The target was a protein from Acetobacteraceae annotated as argininosuccinate lyase, possibly a single domain of it. Its binding site lay mostly on strands, which carried A, G, F and V residues among several arginines, with a loop and a helical stretch alongside. The binder was a nanobody of 117 residues, numbered sequentially rather than by an antibody scheme. All structures and binding outcomes described here were computed, not measured.

Target sequence: MRRRRLAILATAMLLSPLAAGGAQAQSRLDFSLANSTGYEINEVYVSPTSADAWGSDVLGQDTLPAGRATGIRFNPAASTCRWDMKVVYADGDTSEWRNLDLCRISRITLFWNRQAGTTRAVTE

Starting nanobody: EVQLVESGGGLVQTGGSLRLSCTASGSILSFFLMGWYRQVPGTQYELVAGILSSGRTVYEDSVKGRFTISRDNAKNTLYLQMNSLKPEDTGMYYCAGMDEESLRMSWGQGTQVTVSS

Co-folded model of the target and the binder:
């Protein structure tokens, strides 16, 4: 079973011995993603709202199981606040959210809305 | 290891009310999300109502306006006030919380709610 957890992301603060100019800092864009949908999430994508393409799956080869949360980390040099997010479930269904203000959001919790047949995101 | 124990279930007629309680063995402030889930026979658990550490609440559409989630931090207790009950509200109700440090959900053992027509 392949899982990639916060531990990989946490070590990203280590290091280049070079000059990175100042102490490495957490990005204000970082947020916790909690999966309360009851379904396993296979992939998560985030991209700036101004971009017209998704980047890489930020979970890598890992998944986000139901009842778990994980940290989503950003390059400290990223300066824009508005991002889109997509999640992909094991059966290929997707849910997307646009124009999230990640400069003000620190946690996103996902719930399943059975009546609508969609995932609901609650930000805080 | 915070443990969750539910109580307050029972048999009630359509239109009646029940109040579920979920008492934690430790501080409920350790959870950034707490909620009530119910199991529908033959399926997985579904969120009925949730409350986030900010105090924001979330309700499944079919219970909105009839159910109210609340918490009492001093008593380490989560509540679900269930009004205007319907037969389709029948089920086993579980208290659950997602721990801030472990990022894992903890579950109670459940309490049965049965609504007779």
């Amino acid at each position: 079973m392949r899982r990639r957890r916060l531990a990989i992301l946490a070590t990203a603060m280590l290091l280049s011995p070079l000059a990175a100019g100042g102490a490495q800092a957490q990005s204000r864009l970082d947020f916790s993603l909690a999966n309360s949908t009851g379904y396993e999430i296979n992939e998560v994508y985030v991209s700036p709202t101004s971009a017209d393409a998704w980047g890489s799956d930020v979970l890598g080869q890992d998944t986000l199981p139901a009842g778990r949360a994980t940290g989503i980390r950003f390059n400290p040099a990223a300066s824009t606040c508005r991002w889109d997010m997509k999640v992909v479930y094991a059966d290929g269904d997707t849910s997307e959210w646009r124009n999230l203000d990640l400069c003000r959001i620190s946690r996103i919790t996902l719930f399943w809305n059975r009546q609508a047949g969609t995932t609901r995101a609650v930000t805080e | 290891e915070v443990q969750l124990v539910e109580s307050g279930g029972g048999l009630v007629q359509t239109g009646g009310s029940l109040r579920l309680s979920c008492t934690a063995s430790g501080s409920i402030l350790s959870f950034f999300l707490m909620g009530w889930y119910r199991q529908v026979p033959g399926t997985q658990y579904e969120l009925v109502a949730g409350i986030l550490s900010s105090g924001r609440t979330v309700y499944e559409d079919s219970v909105k306006g009839r159910f109210t989630i609340s918490r009492d931090n001093a008593k380490n207790t989560l509540y679900l006030q269930m009004n205007s009950l319907k037969p389709e509200d029948t089920g086993m109700y579980y208290c659950a919380g997602m721990d801030e440090e472990s990022l894992r959900m903890s579950w109670g053992q459940g309490t049965q709610v049965t609504v007779s027509s």

Each mutant was built on the reference, meaning the best design up to that point, and was compared with it.

The first mutation was M105Y in CDR3, where M105 lay against target G67 and shared a backbone hydrogen bond with it. Placed in the reference, it was predicted to shift binding very unfavorably. No reliable pose was obtained. Glycine allows a close approach between main chains, and a rigid aromatic ring may have been hard to fit there.

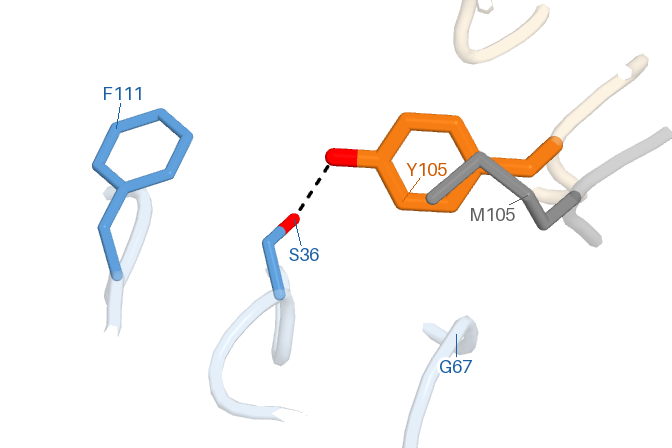
M105Y near target S36, G67 and F111, with the old side chain in gray, the new one in orange and target residues in blue. Each close-up shows one of several predicted models, with close polar atoms joined by dashes; only those that persist from model to model count as bonds in the text.

F32D replaced a CDR1 ring that rested on target A34 and R107. It was flagged as a possible large loss of affinity, and the complex could not be modelled with confidence. Although aspartate could in principle pair with R107, it was probably too short and polar to replace the ring's packing.

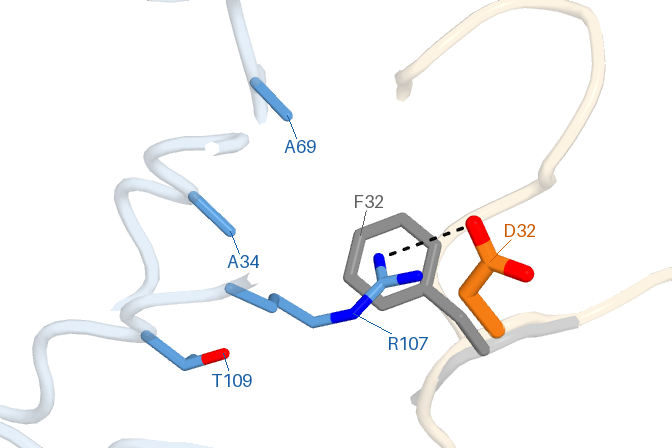
F32D near target A34, A69, R107 and T109.

V58E altered a CDR2 residue that packed against target F111. In this mutant, the binder's predicted hold on the target was stronger. E58 kept the F111 contact, reached V122 and formed a salt bridge with R120. Nearby, binder E60 gained hydrogen bonds to the backbone of target R114 and Q115, and binder D61 met N113, while binder Y37 lost its bond to S36. Glutamate probably suited the position because its methylenes could cover hydrophobic surface while its tip met a positive charge. The mutant became the reference.

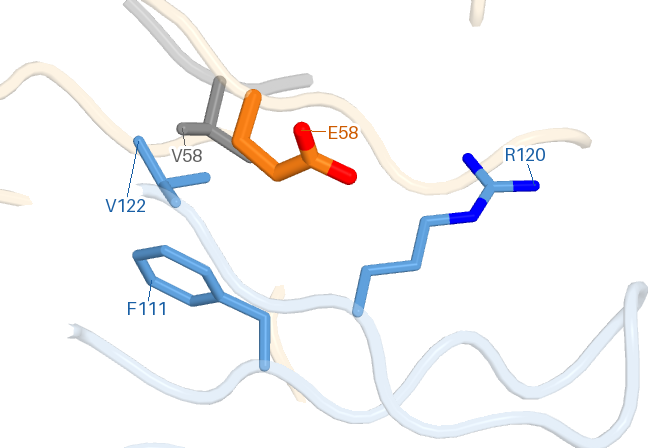
V58E near target F111, R120 and V122.

The next mutant combined S53H and R56H in CDR2 with M105L. S53 only grazed target R107 and E124, R56 packed on V122 and bonded to the T123 backbone, and M105 sat on G67. Together, the mutations left predicted binding about where it was, and none was kept. H53 grazed E124, H56 retained V122 but not T123, and L105 preserved both interactions with G67. Binder Y37 regained S36 and L52 met T109, but the E60 backbone contacts and a salt bridge from D61 to R120 disappeared. Gains and losses may have cancelled.

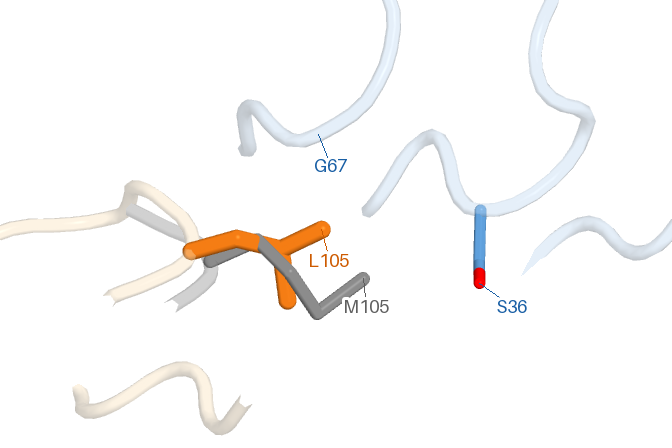
M105L near target S36 and G67.

F32I, S54P and L103F were then introduced together. F32 covered target A34 and R107, S54 in CDR2 lightly touched E124, and L103 in CDR3 packed on A69 and paired with its backbone. The combination was flagged as a possible large affinity loss and gave no dependable pose. Removing one ring, adding another and constraining CDR2 with proline were all plausible causes that could not be separated.

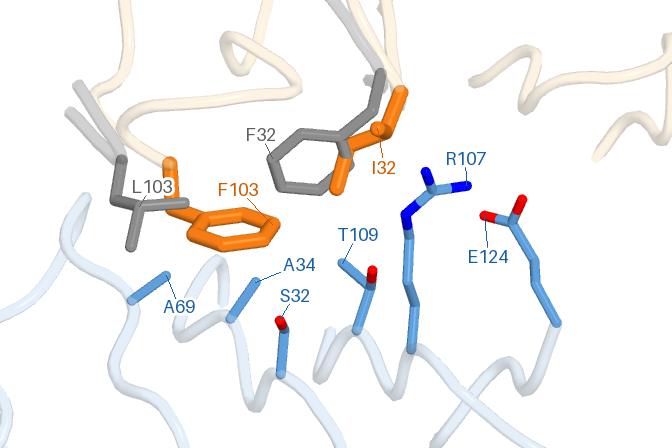
L103F and F32I, with target S32, A34, A69, R107, T109 and E124.

M105Y was tried again, now in the reference carrying E58, where M105 still lay on target G67. The modelled hold on the target was far weaker. Once more no trustworthy pose emerged, suggesting that the added salt bridge could not compensate for tyrosine here.

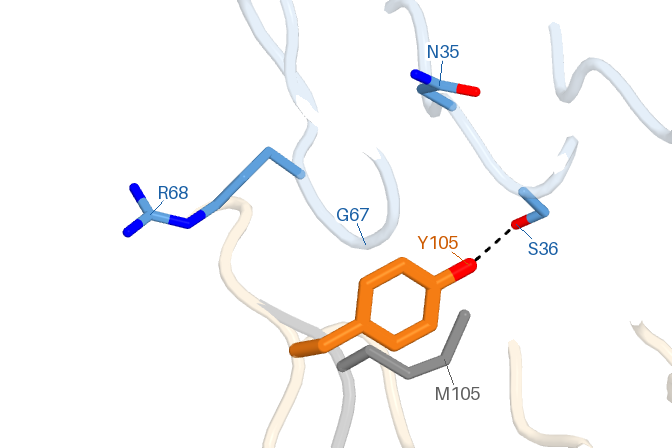
M105Y near target N35, S36, G67 and R68.

L103Y changed, on its own, the leucine that packed and paired with target A69. It was predicted to shift binding sharply for the worse. Y103 nevertheless kept the pairing, packed on S32, A69 and T70, and bonded through its backbone to R68. Elsewhere, binder E60 exchanged its bonds to the R114 and Q115 backbone for a salt bridge with R114, D61 left N113, and Y37 regained S36. Accommodating the ring may have displaced the binder at the far side of the site.

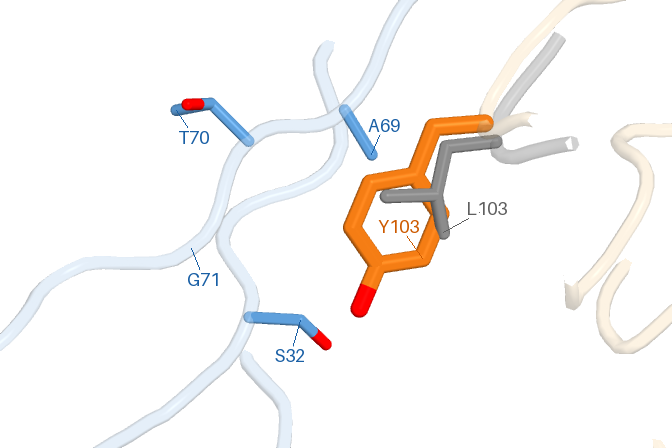
L103Y near target S32, A69, T70 and G71.

L103I substituted an isomer for the same leucine on target A69. The prediction flagged a possible large drop in affinity. I103 kept the backbone pairing but no longer packed on A69, and hydrogen bonds from binder R56, E60 and S62 to target T123, R114 and Q115, respectively, were lost. Branching next to the main chain probably kept the side chain from lying across the alanine.

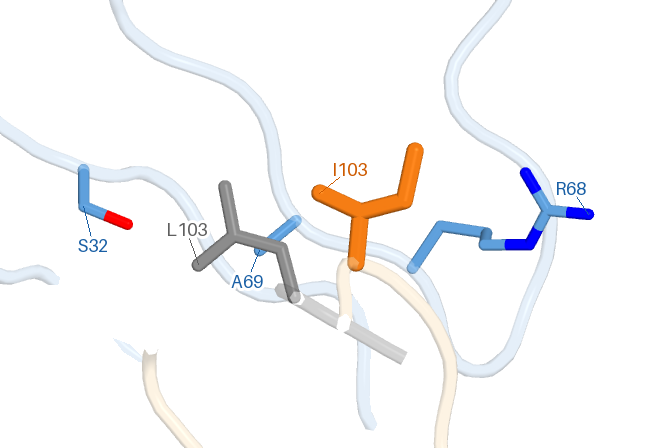
L103I near target S32, R68 and A69.

M98S shortened a CDR3 side chain that spanned target A34, G67, R68 and A69. The mutant's computed hold was much weaker, and its placement on the target was uncertain. Serine presumably could not fill the space that the flexible, nonpolar methionine had occupied.

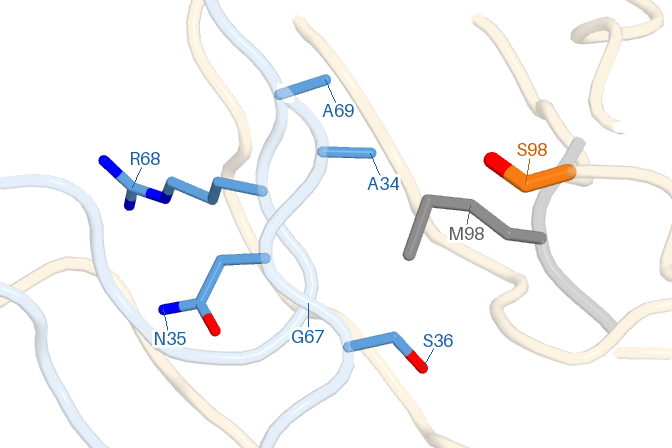
M98S near target A34, N35, S36, G67, R68 and A69.

M105R put a charged residue in place of the methionine on target G67. In the reference, it moved predicted binding in a strongly unfavorable direction. R105 retained the packing and backbone bond, so the local contacts did not explain the result. Farther away, binder E60 lost its bonds to R114 and Q115, while Y37 regained S36 and E58 packed on R120. Taken with the tyrosine and leucine mutants, this suggested a preference for a medium-sized aliphatic residue at 105.

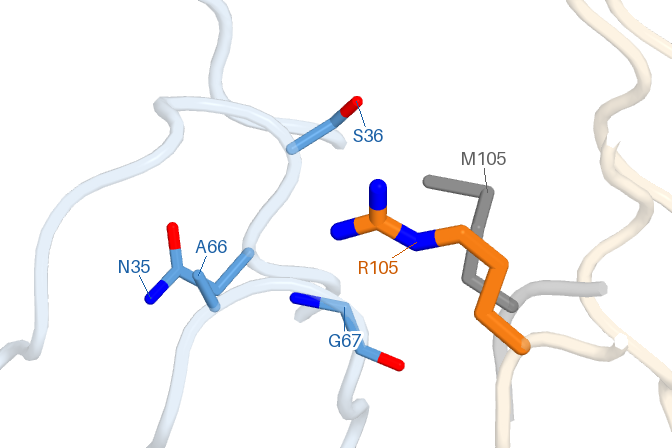
M105R near target N35, S36, A66 and G67.

Y59S replaced a CDR2 tyrosine that made only glancing contact with target N113 and R120. It was flagged as a possible affinity gain. The backbone of S59 formed a hydrogen bond to N113, and binder L52 gained packing on T109. Because the new bond came from the main chain, removing the ring may simply have let this segment settle against the target. Y59S was carried forward with V58E.

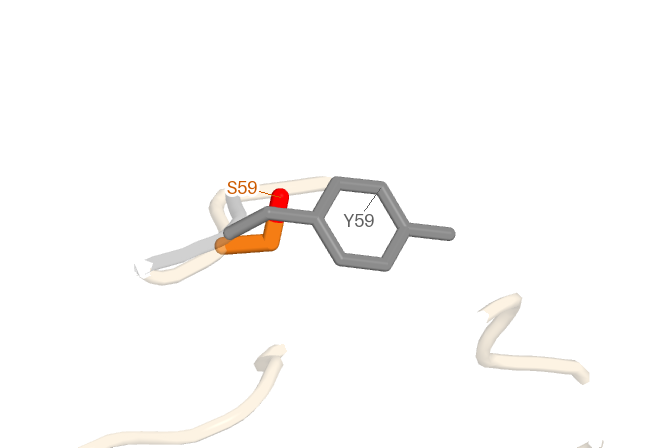
Y59S, with no target residue near enough to be drawn.

L33I changed a CDR1 leucine that lay against target F111. The binder's expected hold was far weaker in this mutant. I33 still touched F111, and binder S62 gained packing on Q115, but L52 left T109 and S54 lost a hydrogen bond to E124. The altered branching may have nudged the neighboring CDR2 out of position.

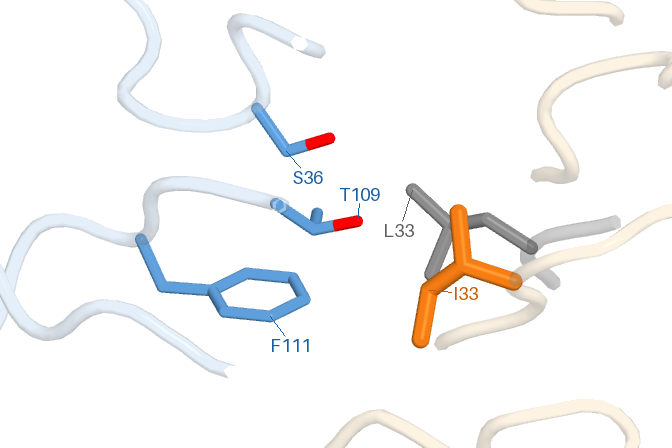
L33I near target S36, T109 and F111.

F32L exchanged the ring on target A34 and R107 for a smaller hydrophobic group. It shifted predicted binding unfavorably. L32 lost A34 and scarcely reached R107. Binder S53 gained a hydrogen bond to R107, but the L33 contact with F111, the S59 bond to N113 and the salt bridge from binder E100 to R107 all disappeared. Hydrophobicity without sufficient reach appeared inadequate here.

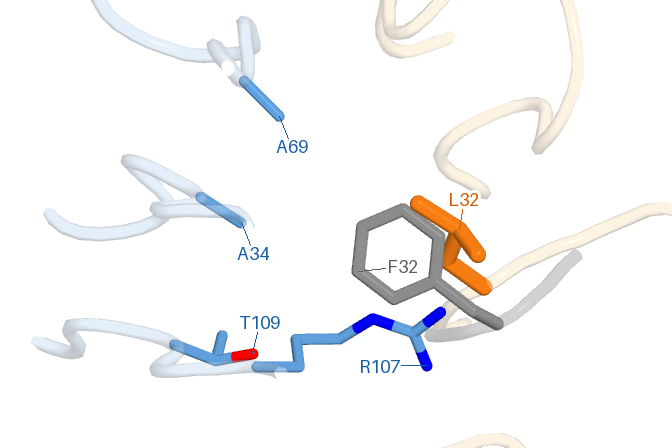
F32L near target A34, A69, R107 and T109.

Another mutant combined L52V, R56S and L103R. In CDR2, L52 packed on target T109, V122 and E124, and R56 contacted V122 and the T123 backbone; in CDR3, L103 lay on A69. The set was flagged as a possible gain in affinity. V52 kept V122 and E124, while S56 only brushed V122. R103 preserved both interactions with A69 and added a bond from its backbone to R68. Binder L33 took over T109 and Y37 regained S36, although M98 left A34. Smaller CDR2 residues may have eased the fit, and the flexible arginine stem may have covered A69, but no mutation could be credited individually. All three entered the reference.

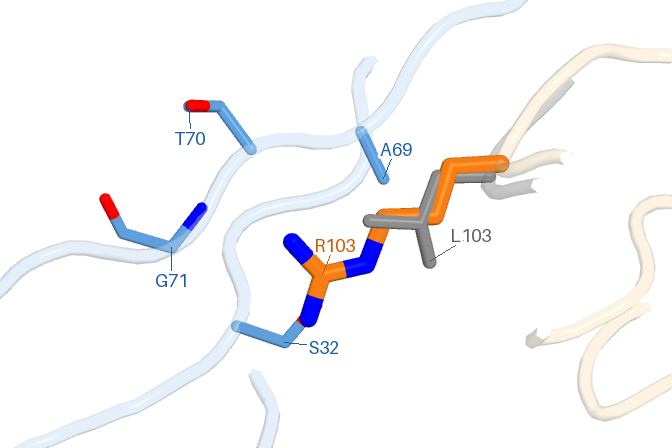
L103R near target S32, A69, T70 and G71.

F32R placed a long, charged side chain where the phenylalanine met target A34 and R107. The predicted hold was essentially unchanged, and the mutation was not kept. R32 maintained both contacts, packed on target S32, and hydrogen-bonded to that serine and to the backbone of S32 and I108. Binder S53 gained R107 and M98 regained A34, whereas L33 lost F111 and Y37 lost S36. Arginine apparently supplied the reach that aspartate and leucine lacked, despite sharing the charge of R107.

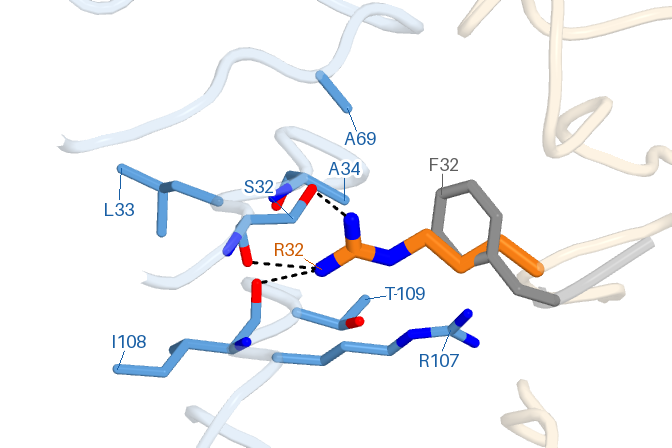
F32R near target S32, L33, A34, A69, R107, I108 and T109.

The best design overall carried L52V, R56S, V58E, Y59S and L103R. It was predicted to bind far better than the starting nanobody, with a confidently modelled interface.

Final nanobody: EVQLVESGGGLVQTGGSLRLSCTASGSILSFFLMGWYRQVPGTQYELVAGIVSSGSTESEDSVKGRFTISRDNAKNTLYLQMNSLKPEDTGMYYCAGMDEESRRMSWGQGTQVTVSS

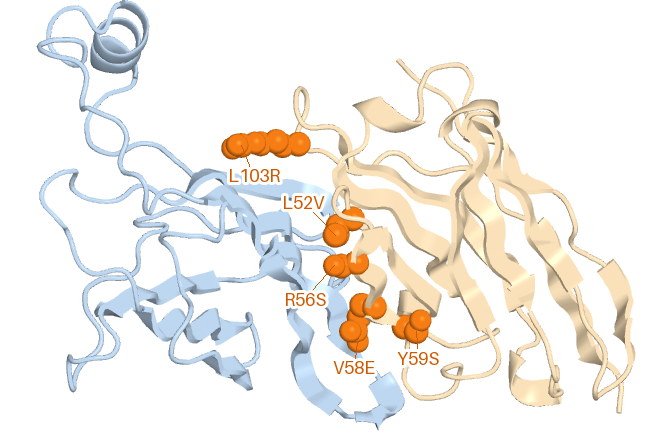
The final complex, with the target in pale blue, the binder in pale orange and side chains that differ from the start as orange spheres.

In summary, the predictions favored a binder that paired its CDR3 backbone with target G67 and A69, using methionine at 98, methionine or possibly leucine at 105, and leucine or, alongside smaller residues at 52 and 56, arginine at 103. Target A34 and R107 called for a far-reaching side chain at binder position 32, either phenylalanine or arginine, and target F111 for leucine at 33. Glutamate at 58 and serine at 59 were favored near target R120 and N113, within an acidic binder surface where E46, E58, D61 and E100 met target R114, R120 and R107. The predictions disfavored smaller residues at 32 and 98, isoleucine at 33 or 103, tyrosine at 103 or 105, and arginine at 105. Extra local contacts were no guarantee of better predicted binding when contacts elsewhere on the site were lost.